# Mutating a minibinder against a Natronorubrum DUF7344 protein

The target was a DUF7344 domain-containing protein from Natronorubrum.

Target sequence: MDDAQPLQSTTVDELLTVLANHRCRRILWYFRESSTTVASVDDLVRALSDYTSEDESQLVVQLHHSALPRLDELGVLEYDSRSRTVRYWGNSAVESMMDAIAATIPQAVEA

Starting binder sequence: SSSSSREELIKEQLLEIKKAFKKIERILKQFGAEDPEEIRRRFMISFAKDDLEVLEKNGIKMSLKEMLKLLEEFLKER

Structure prediction before any mutation:
């Protein structure tokens, strides 16, 4: 009997779509770069502030209401909106895509 | 910085994005994207937004619409 084959083409496009989103990409890069598995929304706001002109209160709103629920919904990370805690245990497909993309997209740059 | 320096920053950013798109094409094939045009468009918007943030921190104001127009024209060259 055939093993159940994952529907990678559907999952691939969803994963690439979130990696094309600059906030989602930077959230995942934060976990990769820091080797941390748990972070608060405040931790992420501090890390992302260098990449945007939005003030921190607007970043909190965007992460809490948009980026983090989206990543959670797709199963990329876990977001507890009540505690504002994010958990990222790793995702092999996401990690492979990020490795391929990292060589092409600039990292945070000190001015 | 001078106005010449600002134009050079914009051109540097566009060149980096052009290089990134060559690699994005390989990634789309490597991972088997079903709708590569849509993914490509989303990366273009994302790169434009990243570019605008860099420009703004260097005192250059440009709308997303203007940046996307520049990117589309720059990527069409050749």

Every structure and effect on binding below is a prediction model's presumably reasonable guess, and none was measured.

## Trial 1: A20F, I39L and E56R

In the binder, Ala20 on helix 1 touched target Thr104. On helix 2, Ile39 lay against target Asp13 and Leu16, while Glu56 had no steady partner. Relative to the starting design, these mutations were predicted to be detrimental to binding. The variant could not be placed confidently on the target, so no contacts explained the loss.

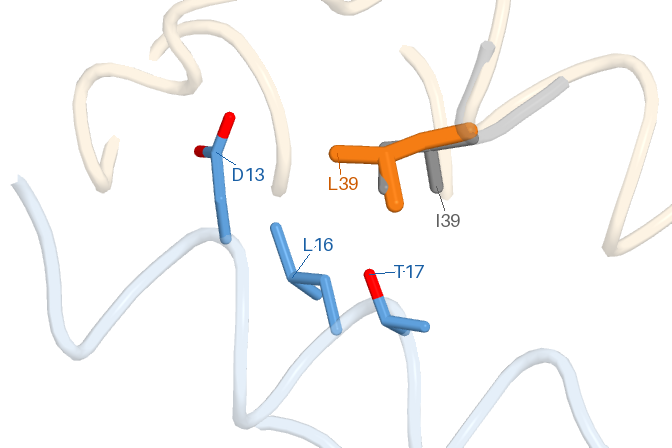
I39L beside target Asp13, Leu16 and Thr17, with the old side chain gray, the new one orange and target residues blue. These views use one predicted model apiece and draw its polar contacts as dashes; only those that persist from model to model count as bonds in the text.

## Trial 2: F31Y, E34W and F43Y

Binder Phe31 rested on target Ser96 and Met97, loop residue Glu34 made a backbone hydrogen bond to target Asp13, and Phe43 covered target Leu19, Ala20 and Ile101. In silico, the mutations lowered affinity. No reliable pose emerged. The added tyrosine hydroxyls may have been costly to bury against largely nonpolar surfaces.

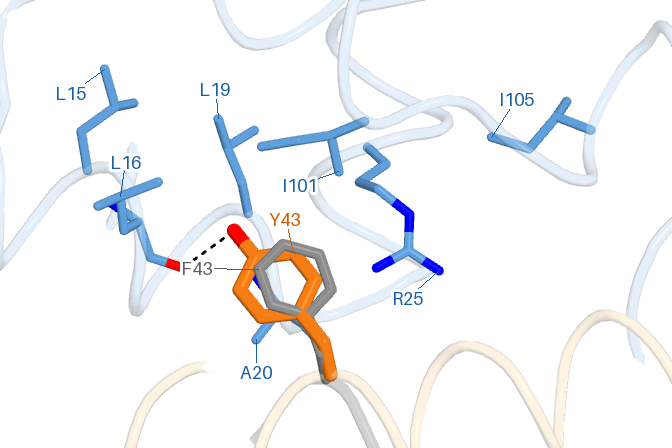
F43Y among target Leu16, Leu19, Ala20 and Ile101.

## Trial 3: A20Q, R42K and F47Y

Binder Ala20 touched target Thr104, while Arg42 and Phe47 on helix 2 met target Thr17 and Ile105, respectively. With these mutations made, binding was predicted to be better, and this became the working design.

Gln20 and Lys42 kept the old partners, Tyr47 only grazed target Arg25 and Ile101, and binder Val54 gained contact with target Ala108. More polar side chains may have suited positions 20 and 47, but no mutation could be credited alone.

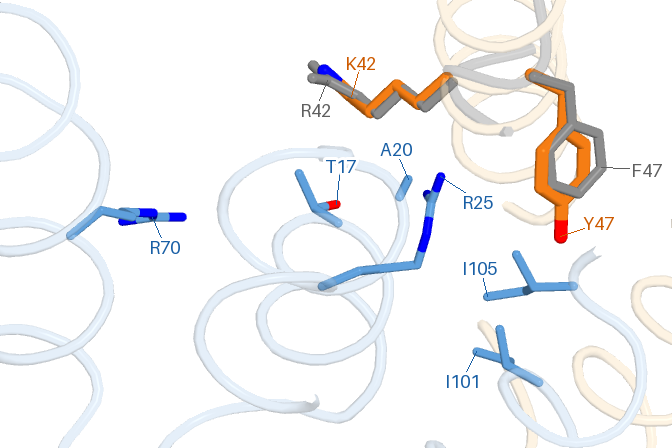
R42K and F47Y with target Thr17, Arg25, Ile101 and Ile105.

## Trial 4: A33R and F43Y

Ala33 in the binder's loop brushed target Val12, Asp13 and Leu16, and Phe43 sat on target Leu19, Ala20 and Ile101. Against the working design, the pair was modelled as strongly detrimental to binding. The pose was uncertain. A second loss involving Tyr43 suggested that this hydrophobic patch disfavored a hydroxyl, though the bulky arginine could also have been responsible.

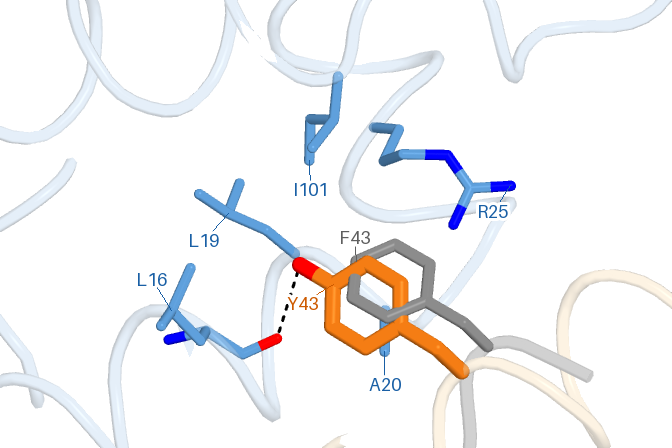
F43Y beside target Leu19, Ala20, Arg25 and Ile101.

## Trial 5: D35R, I39T and K42R

Binder loop residue Asp35 made a backbone hydrogen bond to target Asp13, Ile39 touched target Asp13 and Leu16, and Lys42 met target Thr17. Computed affinity fell sharply.

Arg35 and Arg42 preserved their contacts, but Thr39 retained only Leu16. Binder Phe43 gained target Leu16 and binder Glu53 bonded to target Thr52, while Val54 lost target Ala108. The smaller, polar threonine probably covered the target helix less well.

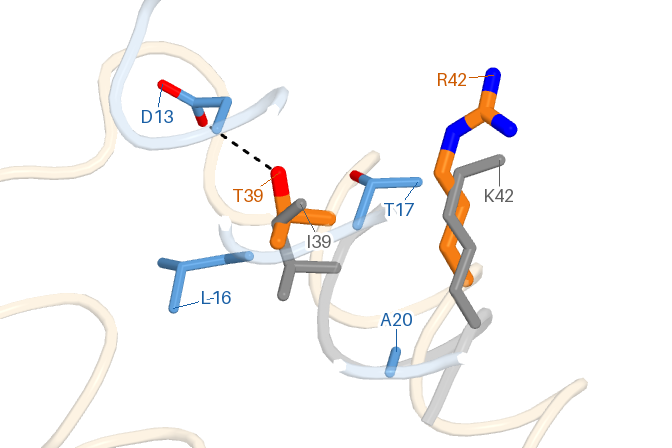
I39T and K42R against target Asp13, Leu16 and Thr17.

## Trial 6: E16M, E53T and E56T

On binder helix 1, Glu16 touched target Pro106. On helix 2, Glu53 lay against target Thr52 and Ser53, hydrogen bonding to the serine's backbone and side chain, and Glu56 skimmed the same serine. With all three replaced, binding was expected to be much poorer. No dependable pose was found; threonine may have been too short to reproduce the bonds of Glu53.

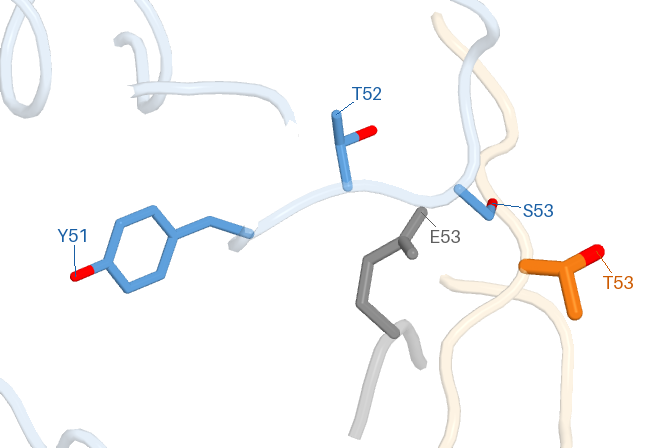
E53T near target Tyr51, Thr52 and Ser53, with the variant laid onto the earlier pose.

## Trial 7: E16R, I27L and A33E

Binder Glu16 contacted target Pro106, Ile27 on helix 1 contacted target Ala100 and Ile101, and Ala33 lightly touched target Val12, Asp13 and Leu16. Relative to the working design, the set was predicted to be highly detrimental. The binder's placement was unresolved. Glu33 might have crowded the loop or repelled target Asp13, although its effect was not isolated.

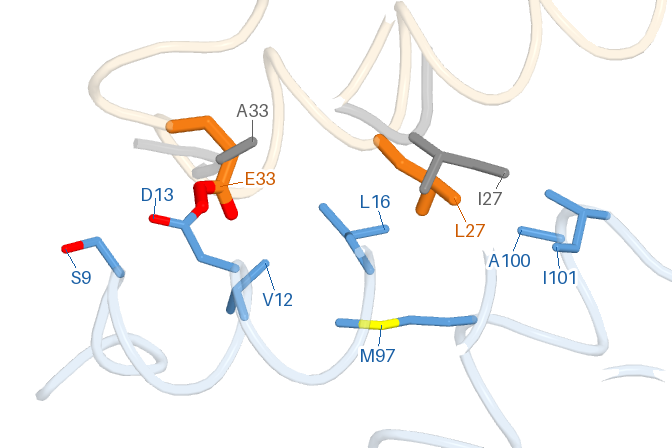
I27L and A33E with target Val12, Asp13, Leu16, Ala100 and Ile101.

## Trial 8: E34K and N58Q

Binder Glu34 had a backbone hydrogen bond to target Asp13, whereas Asn58 on helix 2 had no lasting contact. In silico, the pair reduced affinity.

Lys34 kept the bond and Gln58 stayed unengaged. Elsewhere, binder Glu53 lost both hydrogen bonds to target Ser53, and Val54 left target Ala108. Those losses could account for the decline, but their link to either mutation was unclear.

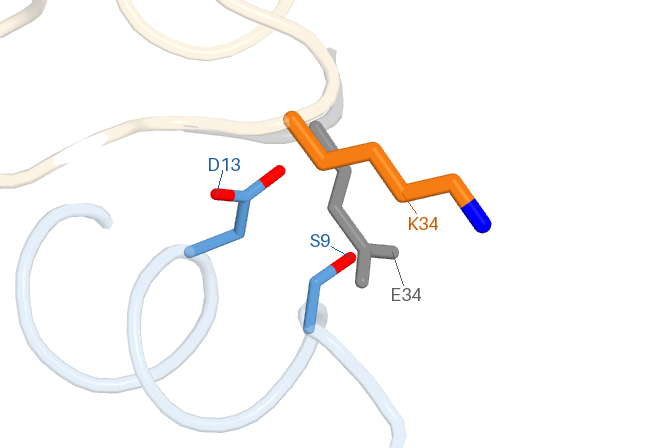
E34K beside target Ser9 and Asp13.

## Trial 9: K23P and R26H

Lys23 and Arg26 on binder helix 1 both just reached target Ala100. With these mutations, predicted binding was poorer.

Pro23 settled against target Ile101 and Thr104, and His26 had no steady partner. Binder Glu53 and Lys57 lost their bonds to the backbones of target Ser53 and Asp50, and Val54 lost target Ala108. Proline, lacking a backbone NH, may have distorted the helix and disturbed these distant contacts.

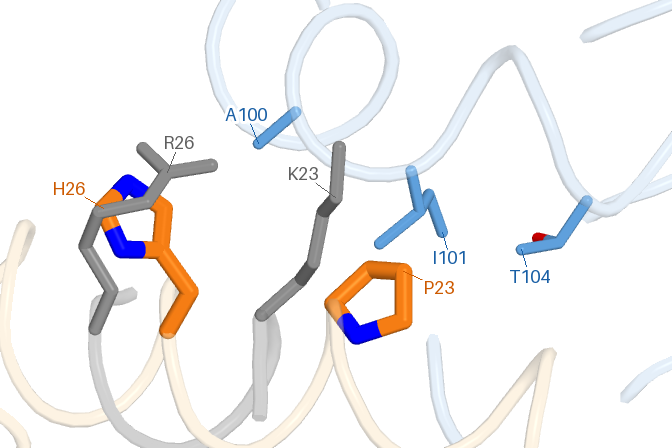
K23P and R26H near target Ala100, Ile101 and Thr104.

## Trial 10: I39T and S46T

Binder Ile39 leaned on target Asp13 and Leu16, while Ser46 on helix 2 hydrogen bonded to target Arg25 and the backbone of target Ala20. Compared with the working design, the pair was computed to be very detrimental to binding.

The pose shifted. Thr39 bonded to Asp13 but left Leu16, and Thr46 traded the hydrogen bonds for packing against target Ala20 and Asn21. Binder Phe43 lost target Leu19, and Glu53 exchanged its bonds to target Ser53 for a salt bridge with target Arg23. The extra methyl at position 46 may have obstructed a close fit.

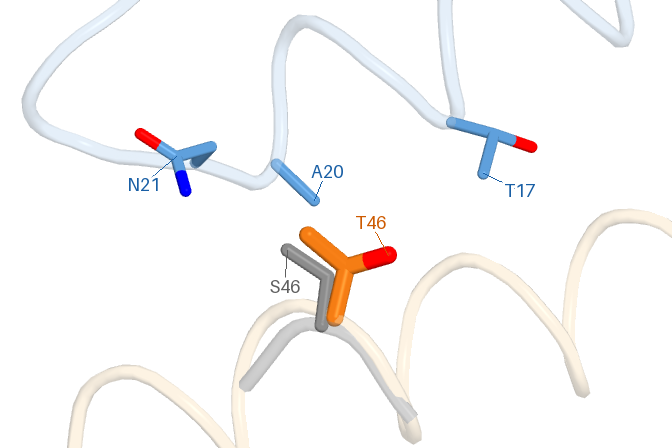
S46T with target Thr17, Ala20 and Asn21, the old binder laid onto the new pose.

## Trial 11: I27V and E53H

Binder Ile27 touched target Ala100 and Ile101, and Glu53 engaged target Thr52 and Ser53. In silico, affinity was about unchanged, and the working design was retained. Val27 kept both partners, while His53 made only faint contact. The hydrogen bonds of Glu53 therefore seemed dispensable here, weakening them as an explanation for earlier losses.

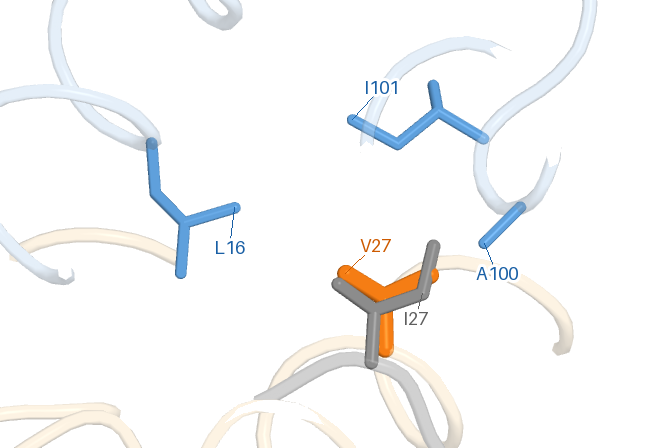
I27V beside target Leu16, Ala100 and Ile101.

## Trial 12: I27M and E56K

Binder Ile27 again started against target Ala100 and Ile101, with Glu56 grazing target Ser53. With both mutated, binding was predicted to be better, and the pair was carried forward.

Met27 added target Leu16 and Met97 to the old partners, and binder Leu28 also reached Leu16. Lys56 remained marginal. The long, flexible methionine plausibly filled space between two target helices, though the charge reversal at position 56 may have contributed.

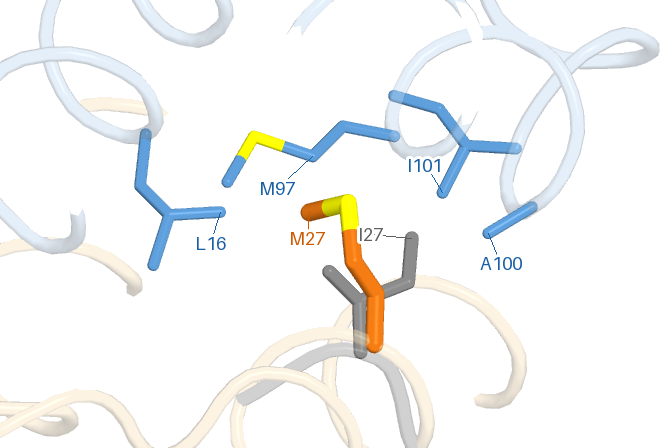
I27M among target Leu16, Met97, Ala100 and Ile101.

## Trial 13: A33K and Y47F

Binder Ala33 lightly contacted target Asp13 and Leu16, as Tyr47 did target Arg25 and Thr104. Relative to the new working design, the mutations were modelled as severely detrimental. No trustworthy pose resulted. Since both positive and negative replacements for Ala33 had accompanied large losses, size seemed a likelier problem than charge.

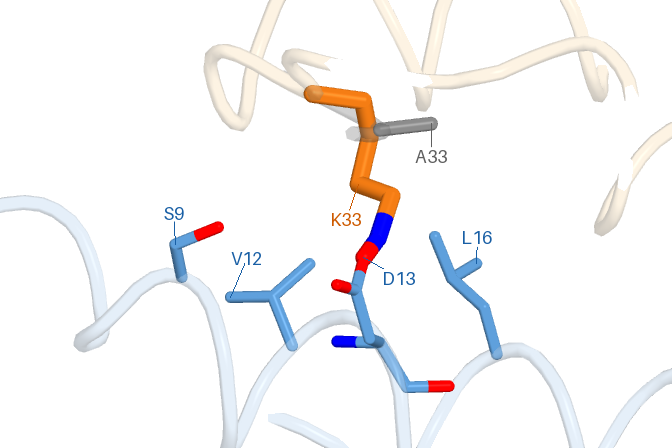
A33K near target Val12, Asp13 and Leu16.

## Trial 14: I39T, Y47F and K56Y

Binder Ile39 rested on target Asp13 and Leu16, Tyr47 brushed target Arg25 and Thr104, and Lys56 brushed target Ser53. Computed affinity dropped steeply.

The binder adopted a different pose, with Thr39 scarcely reaching target Val12 and Leu16, Phe47 against target Arg25 and Ile101, and Tyr56 unengaged. A third large loss involving Thr39 pointed to isoleucine as a hydrophobic anchor, although I39T was never tested alone.

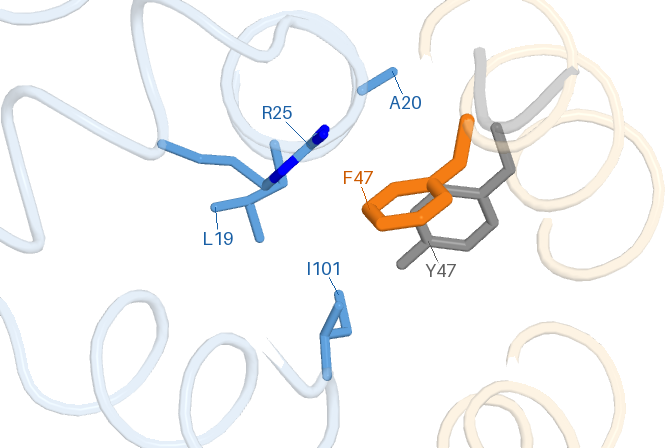
Y47F with target Leu19, Ala20, Arg25 and Ile101, the old binder laid onto the new pose.

## Trial 15: K23M and F31I

Binder Lys23 skimmed target Ala100, Ile101 and Ala103, and Phe31 lay on target Ser96 and Met97. With these mutations, binding was expected to be far poorer. The model settled on no clear pose. Branched isoleucine perhaps could not replace the broad aromatic face, though losing Lys23 might also have mattered.

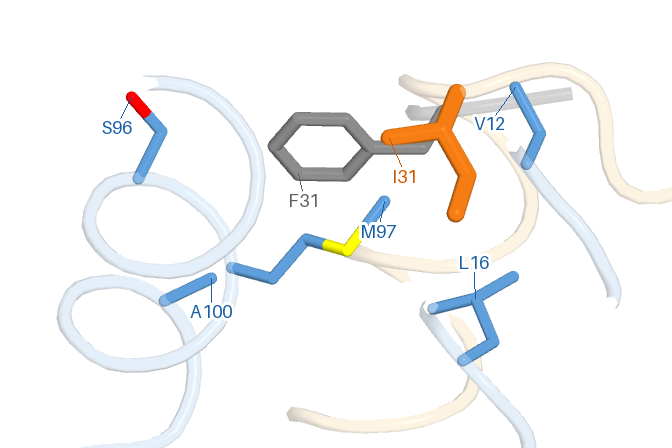
F31I near target Ser96, Met97 and Ala100, with the variant laid onto the earlier pose.

## Trial 16: E34K, K49E and D50E

Binder Glu34 made its backbone bond to target Asp13, with their negative charges close together. On helix 2, Lys49 had no steady partner, while Asp50 touched and hydrogen bonded to target His22 and formed a salt bridge with target Arg25. The set was predicted to be beneficial for binding and entered the working design.

Lys34 kept the backbone bond without the like-charge pairing, and Glu49 grazed His22. Glu50 still touched His22, without the hydrogen bond, and bridged both target Arg25 and Arg26. Better charge matching was the likely reason. E34K had been part of a loss in trial 8, so its own contribution remained uncertain.

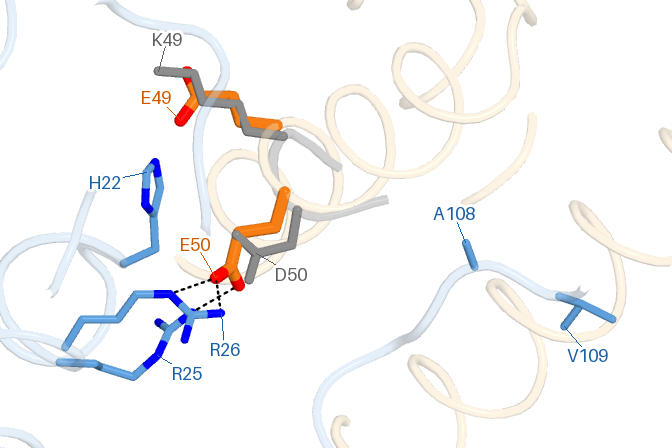
D50E and K49E beside target His22, Arg25 and Arg26.

## Trial 17: A33V and S46R

Binder Ala33 faintly touched target Val12, Asp13 and Leu16, and Ser46 hydrogen bonded to the backbones of target Ala20 and His22. In silico, the pair greatly lowered affinity. No convincing pose remained, possibly because both sites lay too close to the target for larger side chains.

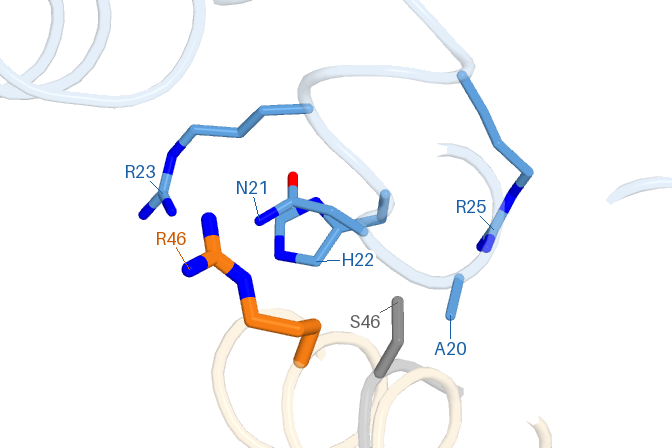
S46R near target Ala20, Asn21 and His22, with the variant laid onto the earlier pose.

## The final design

The best design came from trial 16 and carried A20Q, I27M, E34K, R42K, F47Y, K49E, D50E and E56K. It was predicted to bind far better than the start, with a confidently modelled interface.

Final sequence: SSSSSREELIKEQLLEIKKQFKKIERMLKQFGAKDPEEIRRKFMISYAEEDLEVLKKNGIKMSLKEMLKLLEEFLKER

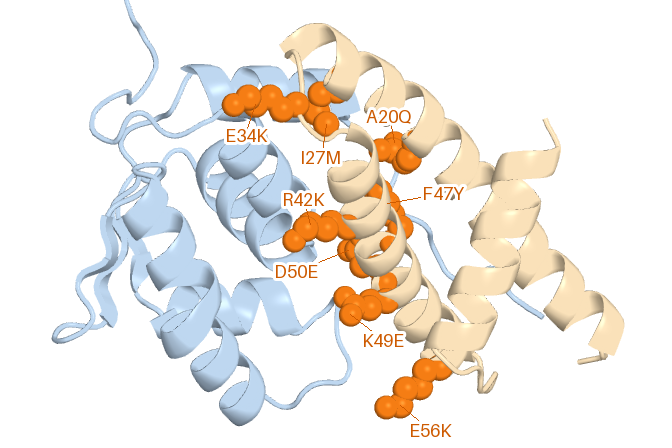
The final complex, with the target pale blue, the binder pale orange and side chains that differ from the start as orange spheres.

## What the predictions favored

The predictions favored a hydrophobic center over target Leu16, Leu19, Ala20, Met97, Ala100 and Ile101. The binder supplied it with flexible Met27, neighboring Leu28, branched Ile39 and the aromatic rings of Phe31 and Phe43.

Around that center, they favored a small Ala33 in the loop, backbone bonds from positions 34 and 35 to target Asp13, a compact Ser46 bonding to the target backbone, and an acidic Glu50 reaching target Arg25 and Arg26. Binder Gln20 and Lys23 bonded to the backbones of target Ile101 and Ala102, and Lys42 lay on target Thr17. The bonds from binder Glu53 to target Ser53 appeared more replaceable.

Disfavored designs included those with larger residues at binder positions 33 or 46, threonine or leucine at 39, tyrosine at 43, replacements for Phe31, or proline within helix 1. Because mutations were always tried in groups, each of these preferences remained an inference.